# Fitting an antibody to the helices and loops of a YecA family protein

This site on a YecA family protein from Pseudomonadota posed a problem of mixed chemistry. Its helices and loops set phenylalanine, leucine and methionine beside glutamate, lysine and polar amides, so a binder had to cover greasy surface without burying polar groups unpartnered. The structures and binding effects described here were all computed, and none was measured.

Target sequence: MEIYEPLNKSLHYVGALMNAAEAHGLLCGMLCIPQFFSLEEWFKHIISPVTYEDGLTTECQQQLTLLKNYTVEQLNSALAGFQLLLPPDDTPLSERIQALAGWCEGFSFGLGIAGIQTQGLSQDAAEFIKDTVAISRLAPVEQETDEAEADYIQLIEYLKVGVITLYEEMMFAEG

Starting antibody Fv: VH: QVQLVQSGAEVKKPGASVKVSCKAFGYTSTHEIIHWVRQAPGQGLEWVGWIDIYRGTTNYAQKFQGRVTMTRDTSISTAYMELSRLRSDDTAVYYCARSDVHLGLLAIWGQGTMVTVSS VL: DIQMTQSPSSVSASVGDRVTIACRASESIVLDLNWYQQRPGKAPQLLIYAALTLHSGVPSRFSGSGSGTDFTLTINSLQPEDFATYYCQQVNSYPFTFGGGTKLEIK

Backbone model:
Amino acid sequence: MEIYEPLNKSLHYVGALMNAAEAHGLLCGMLCIPQFFSLEEWFKHIISPVTYEDGLTTECQQQLTLLKNYTVEQLNSALAGFQLLLPPDDTPLSERIQALAGWCEGFSFGLGIAGIQTQGLSQDAAEFIKDTVAISRLAPVEQETDEAEADYIQLIEYLKVGVITLYEEMMFAEG
Amino acid sequence: QVQLVQSGAEVKKPGASVKVSCKAFGYTSTHEIIHWVRQAPGQGLEWVGWIDIYRGTTNYAQKFQGRVTMTRDTSISTAYMELSRLRSDDTAVYYCARSDVHLGLLAIWGQGTMVTVSS
Amino acid sequence: DIQMTQSPSSVSASVGDRVTIACRASESIVLDLNWYQQRPGKAPQLLIYAALTLHSGVPSRFSGSGSGTDFTLTINSLQPEDFATYYCQQVNSYPFTFGGGTKLEIK
Repeated sequence: MEIYEPLNKSLHYVGALMNAAEAHGLLCGMLCIPQFFSLEEWFKHIISPVTYEDGLTTECQQQLTLLKNYTVEQLNSALAGFQLLLPPDDTPLSERIQALAGWCEGFSFGLGIAGIQTQGLSQDAAEFIKDTVAISRLAPVEQETDEAEADYIQLIEYLKVGVITLYEEMMFAEG
Repeated sequence: QVQLVQSGAEVKKPGASVKVSCKAFGYTSTHEIIHWVRQAPGQGLEWVGWIDIYRGTTNYAQKFQGRVTMTRDTSISTAYMELSRLRSDDTAVYYCARSDVHLGLLAIWGQGTMVTVSS
Repeated sequence: DIQMTQSPSSVSASVGDRVTIACRASESIVLDLNWYQQRPGKAPQLLIYAALTLHSGVPSRFSGSGSGTDFTLTINSLQPEDFATYYCQQVNSYPFTFGGGTKLEIK
């Protein structure tokens, strides 16, 4: 059930360009566009194009591929429930917020490289995308209060709903 | 459970066209792609292309570009593949198969339609 | 086009045997490989996707391995119902090409 720490560790060991939150954000942004998803196009932003053939790189790619398949299932199923891949709840709040900002940065980048067309977006979709950019720029938390914790939880819930809503809008838009 | 049911066998002359149908039955809750895959007698599988049932967009293998047309009728949940200027080497079983737009995996297949091209 | 080469083209084995089937891509497809089983006179059925992941309902005696260009399907403890032809398919780039197939005959 715990996915974040093992994947993040694997990414670190292979010298990845992104952490687990950033990679998952990128994935979700790419998945919002109704087109075939290429592992190669996703991996090239996460893992340096090193010519090394080693077991750690293969294992990391396997973990990423499982995450992709699981995420697609979550987005396509009302029963599975979509979740952002973020540090465990016992992680310091400052690190969780930094990861959330990274997730949103990845998401916005994923929309862009997958070719989201700003023409024809609903007002709600355009506002959500704008909010993901704003969240990607959040300043570090100075105090880890109960209020700051509650705000973090509210941002996560907003993002979950927003991603699902954008995904469904894009999947069923008239061509 | 989703099922794909295809139209019956066809016998055609060289130069003619054939149109095969693939009707979806059952509950569908996701954005669907219908692939067409053919298999000549005693031979392997060959990908022909796909159609996005909702948007009507298509992707054809270059080998078939200009001869294949894929269409759909969303009101009856049916995809169609039309192959024109038939040749004897187009003799094959033609399968439709369903995938999610992102995954490219073909979990649900029609029963196949035999198309025989002979003089 | 990415060419997919399967070997062997056919194999005979006994119930209980372990069988391996190889699939090679002409260029890297990372993990974008599916395996299908086709019984005589029937449509193909998905066994494995993303090179390694068993499709729902597939017996655990089936497994996939490999990445990049070299992939293997393994059947442990062969059963009579495993008599079929097996195909790999790459889904990395269009056209989504298939391997030539491996026919498994049970002695």

Numbering ran sequentially along each chain, without an antibody numbering scheme. Each candidate was built on the working design, meaning the best one found up to that point.

## 1. Heavy-chain H102->T

Heavy-chain H102->T was predicted to weaken binding greatly. This CDR-H3 histidine had hydrogen-bonded to the backbone of target L31 and Q35 and rested against target L31 and Y167, while its own backbone paired with that of target F37. With threonine, the antibody could not be placed reliably. A short, branched side chain probably could not reproduce the ring's reach and hydrogen bonding, and histidine was kept.

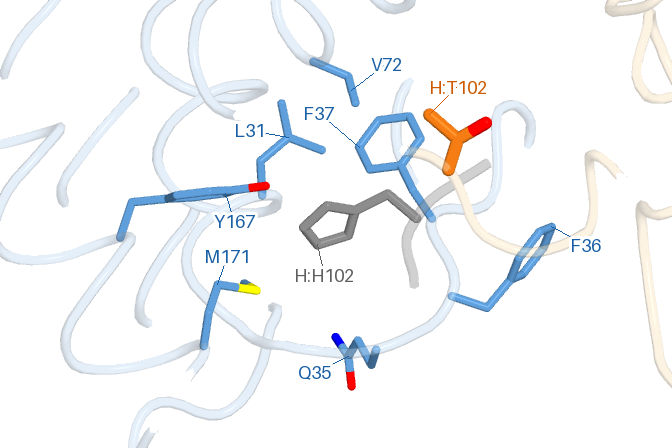
Heavy-chain H102->T is overlaid on the earlier pose, with the old side chain gray, the new one orange, and target residues including L31, Q35, F37 and Y167 blue. Dashes in these pictures mark polar contacts in a single prediction; the text goes by what most predictions agree on, which may be fewer bonds.

## 2. Heavy-chain L103->M / light-chain D32->N / L52->H

Heavy-chain L103->M with light-chain D32->N / L52->H sharply weakened predicted binding. Heavy-chain L103 had lain against target K68 and V72, light-chain D32 against target L39, and light-chain L52 against target Q62. The candidate gave no trustworthy complex and was dropped. Added flexibility, a lost charge or a more polar ring could each have contributed, but their effects could not be separated.

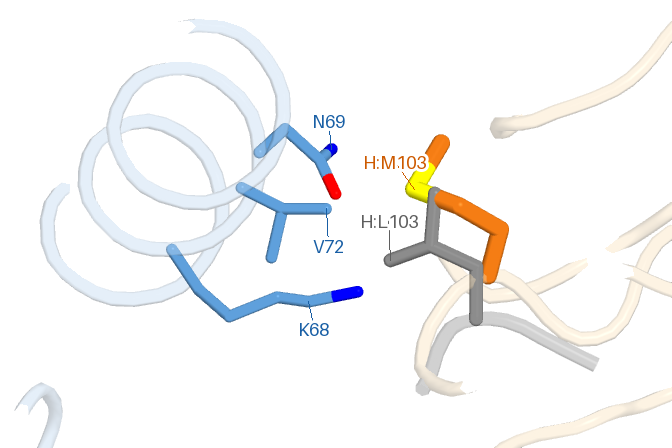
Heavy-chain L103->M is shown with target K68, N69 and V72.

## 3. Heavy-chain Y54->L / R55->K / light-chain D32->S

A large loss of predicted binding followed heavy-chain Y54->L / R55->K with light-chain D32->S. In CDR-H2, Y54 had covered target F172 and R55 had met target P34, while light-chain D32 contacted target L39. Removing the flat aromatic and guanidinium groups may have cost packing, though no reliable arrangement emerged to confirm it. This candidate, like the previous one, also removed the light-chain acid without isolating its role. The working design stayed unchanged.

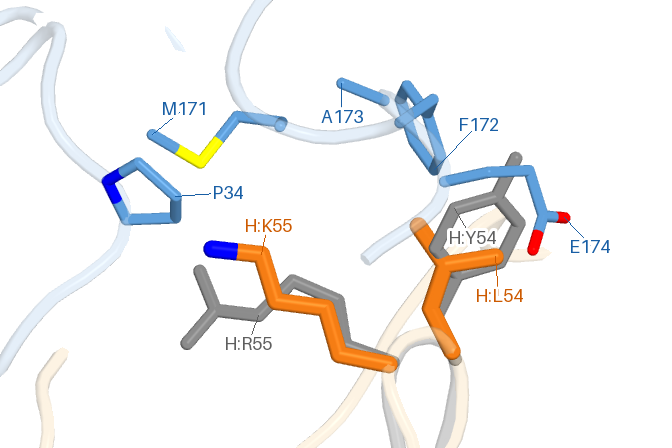
Heavy-chain Y54->L / R55->K is overlaid on the earlier pose near target P34, M171 and F172.

## 4. Heavy-chain R55->M / V101->H / light-chain L31->Y

Combining heavy-chain R55->M / V101->H with light-chain L31->Y was predicted to weaken binding severely. Heavy-chain R55 and V101 had converged on target P34, with V101 also meeting target Q35, and light-chain L31 had leaned on target Q62 and T65. Histidine may have crowded the target loop where a compact valine fitted. With simultaneous mutations and an uncertain placement, that remained a guess, and none was retained.

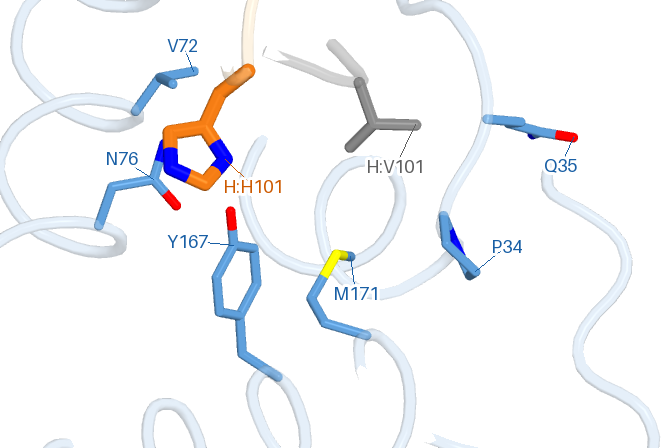
Heavy-chain V101->H is overlaid on the earlier pose among target residues including P34, Q35, Y167 and M171.

## 5. Light-chain N92->R

On its own, light-chain N92->R made predicted binding much weaker. The CDR-L3 asparagine had only grazed target F36 and E40, yet arginine left the model without a dependable binding mode. Those faint contacts did not explain so large an effect, and a nearby glutamate was evidently no guarantee that arginine would help. Asparagine stayed.

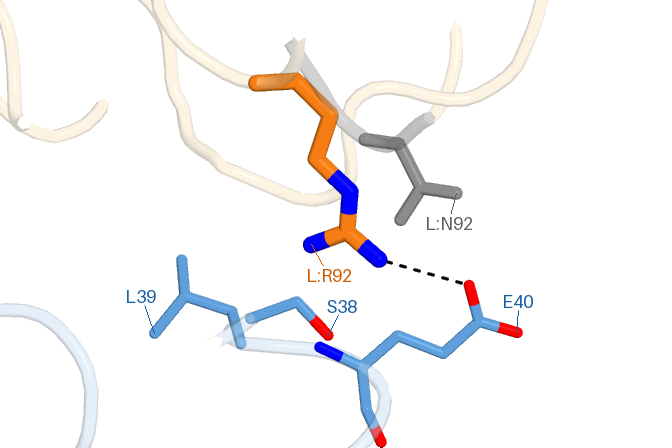
Light-chain N92->R appears beside target S38, L39 and E40.

## 6. Heavy-chain S29->R

Heavy-chain S29->R was predicted to strengthen binding. Serine in CDR-H1 had scarcely reached target N76, whereas arginine formed a salt bridge with target E168. Elsewhere, heavy-chain H31 gained contact with target P34, and heavy-chain H102 lost its packing against target Y167. The likely benefit was a side chain long enough to bring a positive charge to an acid that serine could not reach. This candidate became the working design.

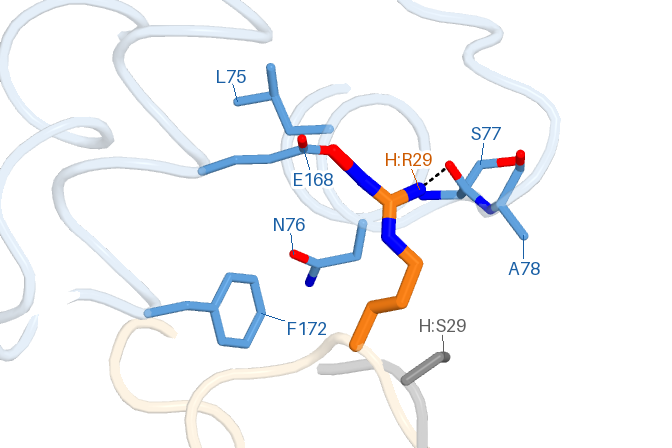
Heavy-chain S29->R is shown with target residues including N76, E168 and F172.

## 7. Light-chain L31->F / D32->E / Y94->L

Predicted binding strengthened with light-chain L31->F / D32->E / Y94->L. In CDR-L1, phenylalanine met target Q61, Q62 and T65, as leucine had in the working design, but offered a broader face. Glutamate kept the contact with target L39 and added a salt bridge to target K68, plausibly through its extra methylene.

In CDR-L3, tyrosine had brushed target F36 and leucine made no lasting contact, while heavy-chain W50 now settled against that phenylalanine. No single mutation could take the credit, and all three were carried forward.

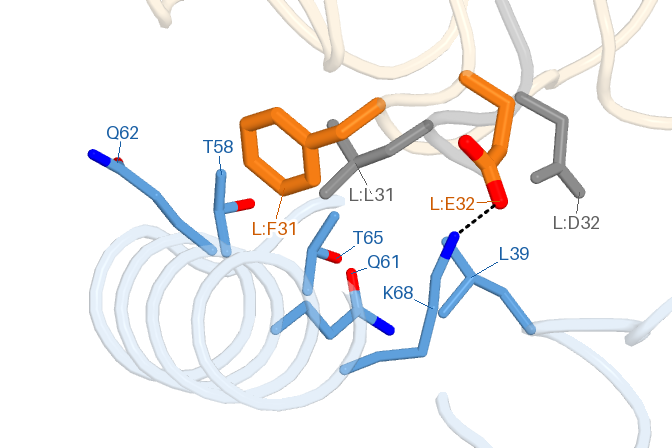
Light-chain L31->F / D32->E is shown with target L39, Q61, Q62, T65 and K68.

## 8. Heavy-chain D100->F

Heavy-chain D100->F weakened modelled binding by a wide margin. The CDR-H3 aspartate had hydrogen-bonded to target N76, which phenylalanine could only lie against. Heavy-chain H102 gained a hydrogen bond to the backbone of target I33 and contact with target F37, and heavy-chain L103 reached target N69. However, heavy-chain W50 and V101 lost their contacts with target F36 and Q35, respectively. The new interactions apparently did not repay the lost polar pairing and disturbed packing, so aspartate remained.

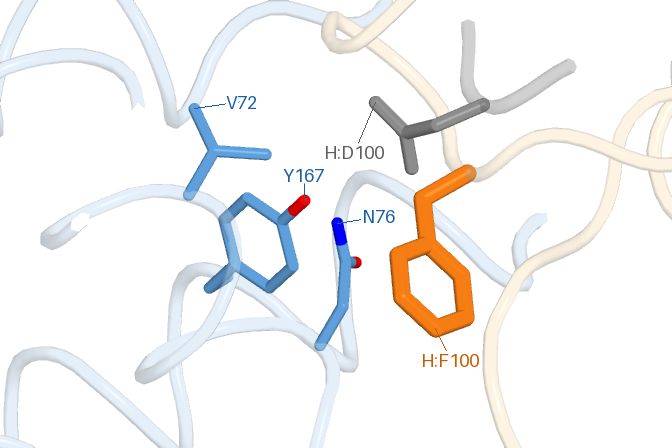
Heavy-chain D100->F appears with target V72, N76 and Y167.

## 9. Heavy-chain H31->L

With heavy-chain H31->L, binding was predicted to weaken. The CDR-H1 histidine had touched target P34 and M171 and hydrogen-bonded to the M171 backbone. Leucine kept only the packing against M171, and heavy-chain W50 lost contact with target F36. The position seemed to need a side chain that could both pack and hydrogen-bond, and histidine was retained.

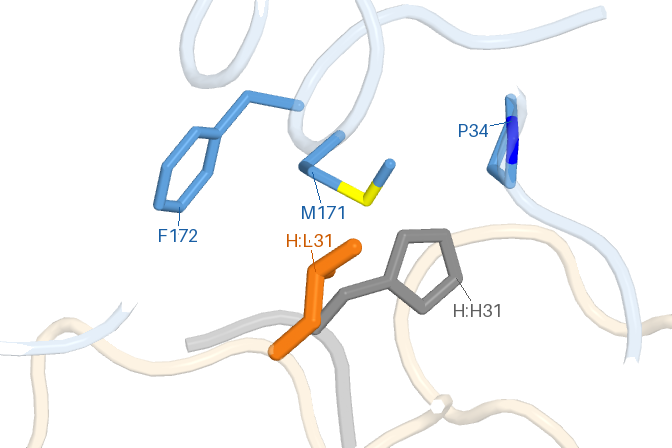
Heavy-chain H31->L is shown beside target P34, M171 and F172.

## 10. Light-chain V30->S

Light-chain V30->S lowered the predicted binding strength. Valine in CDR-L1 had rested against target E40 and F43, while serine only skimmed target L39 and F43. The smaller, polar side chain probably gave up useful hydrophobic contact with the aromatic ring and found no hydrogen bond in return. The mutation was discarded.

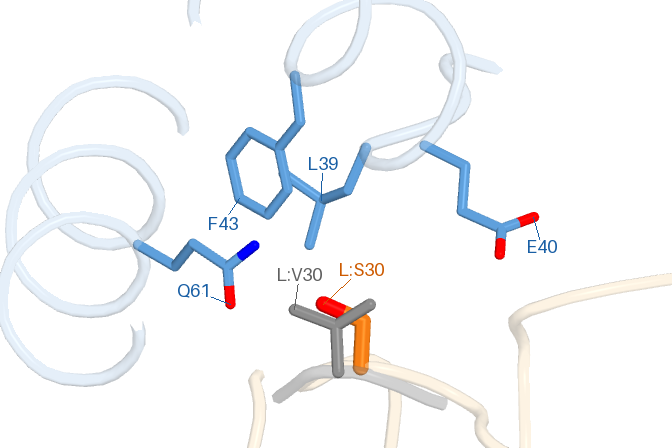
Light-chain V30->S is shown with target L39, E40, F43 and Q61.

## 11. Light-chain V91->I

Weaker binding was predicted for light-chain V91->I. Both side chains made only marginal contact with target F36 from CDR-L3, and heavy-chain L103 gained contact with target N69. These contacts did not account for the loss, although the extra carbon might have disturbed packing within the antibody. The working design kept valine.

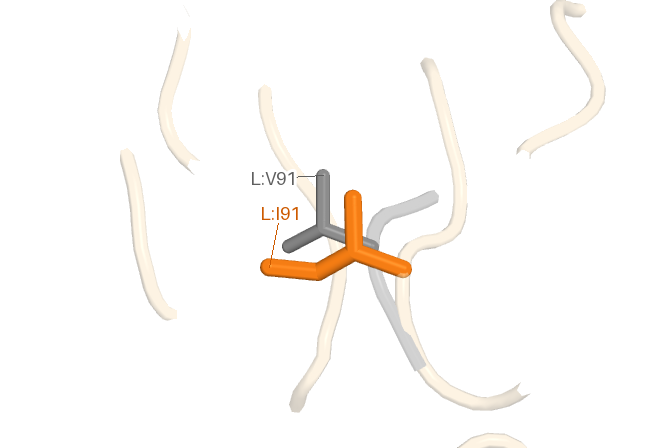
Light-chain V91->I is shown with no target residue close enough to be drawn.

## 12. Light-chain A50->N

Light-chain A50->N was predicted to weaken binding. Alanine in CDR-L2 had hardly engaged target T65 and N69, whereas asparagine pressed against T65 and hydrogen-bonded to N69. Yet heavy-chain H31 and V101 both lost contact with target P34, and light-chain E32 lost its salt bridge to target K68. Accommodating the amide may have shifted the wider interface at a cost greater than the local gain. Alanine stayed.

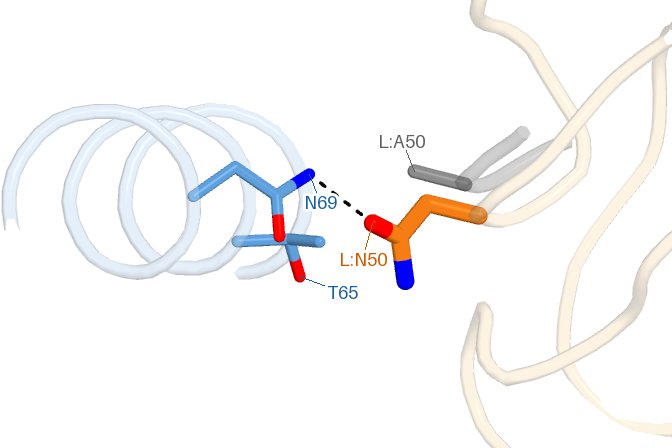
Light-chain A50->N appears beside target T65 and N69.

## 13. Heavy-chain D100->P

Predicted binding fell steeply with heavy-chain D100->P. Proline lost the hydrogen bond to target N76 and made only glancing contact there. As with phenylalanine, heavy-chain H102 and L103 gained contacts with target F37 and N69, respectively, while heavy-chain V101 lost target Q35. Proline may also have constrained the loop, but the missing hydrogen bond offered an explanation common to both replacements. Aspartate was again kept.

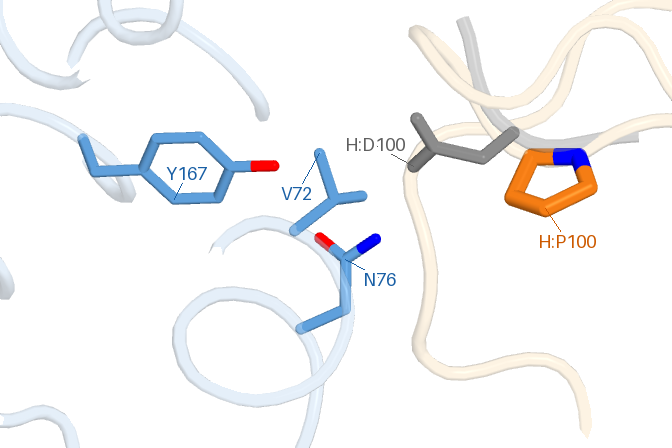
Heavy-chain D100->P is shown with target V72, N76 and Y167.

## 14. Light-chain L52->F

Light-chain L52->F strengthened predicted binding. Leucine in CDR-L2 had reached only target Q62, whereas phenylalanine spread across target Q62, T65 and L66. Covering the next turn of the helix with a broad hydrophobic ring probably supplied the gain. The salt bridge from light-chain E32 to target K68 disappeared, suggesting that it was dispensable in this setting. The mutation joined the working design.

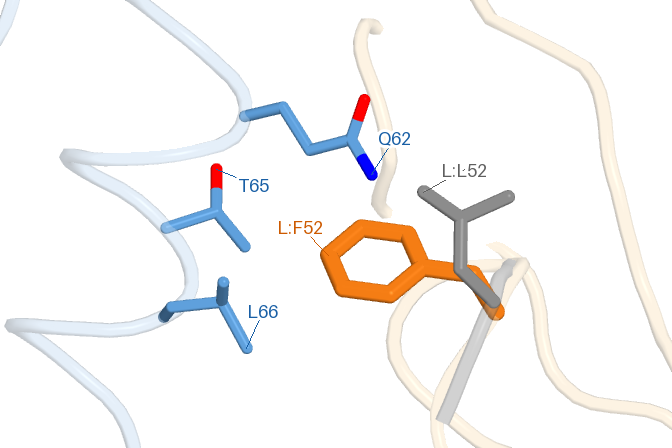
Light-chain L52->F is shown against target Q62, T65 and L66.

## 15. Light-chain V30->S

Repeated on the updated working design, light-chain V30->S was again predicted to weaken binding. Valine's packing against target E40 and F43 once more gave way to slight contact with target L39 and F43. The phenylalanine added in CDR-L2 apparently had not made this patch expendable, and valine remained.

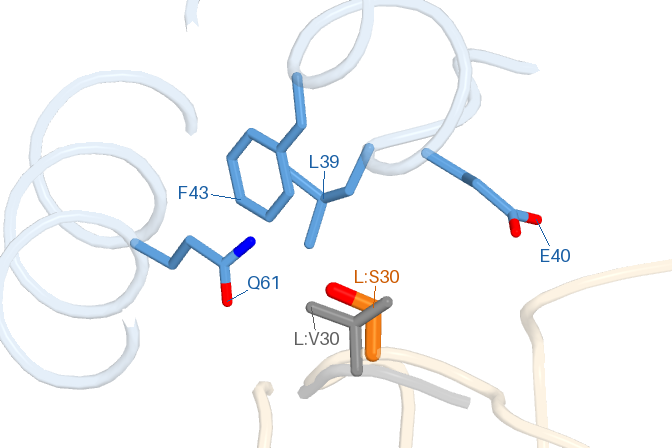
Light-chain V30->S appears near target L39, E40, F43 and Q61.

## The final design and what the target favored

Candidate 14 was the best overall, carrying heavy-chain S29->R and light-chain L31->F / D32->E / L52->F / Y94->L. Its interface was confidently modelled, and it was predicted to bind far more strongly than the starting antibody.

Final sequence: VH: QVQLVQSGAEVKKPGASVKVSCKAFGYTRTHEIIHWVRQAPGQGLEWVGWIDIYRGTTNYAQKFQGRVTMTRDTSISTAYMELSRLRSDDTAVYYCARSDVHLGLLAIWGQGTMVTVSS VL: DIQMTQSPSSVSASVGDRVTIACRASESIVFELNWYQQRPGKAPQLLIYAAFTLHSGVPSRFSGSGSGTDFTLTINSLQPEDFATYYCQQVNSLPFTFGGGTKLEIK

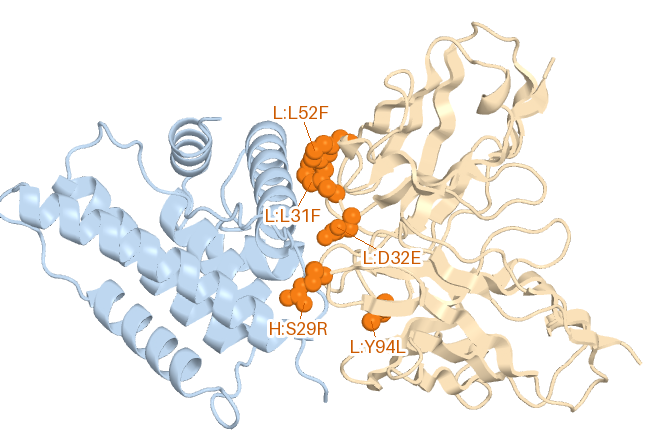
The whole final complex is shown with the target pale blue, the binder pale orange, and side chains that differ from the start as orange spheres.

On the heavy chain, the predictions favored well-placed polar groups: histidine at 102 for the backbone of target L31 and Q35, histidine at 31 for the backbone of target M171, aspartate at 100 for target N76, and arginine at 29. That arginine paired with target E168 when introduced, though the bridge was not among the final contacts. Heavy-chain Y54, R55, V101 and L103 also lined the interface but were never mutated alone.

On the light chain, the predictions favored nonpolar coverage, with valine at 30 against target F43 and phenylalanine at 52 across target Q62, T65 and L66. Light-chain F31, E32 and L94 were supported only as a group.

The predictions argued against stripping hydrogen-bonding side chains from heavy-chain 31, 100 or 102, and against serine at light-chain 30. They also disfavored the larger residues tried at light-chain 50, 91 and 92, where sparse contact with the target did not mean that the position was free to change.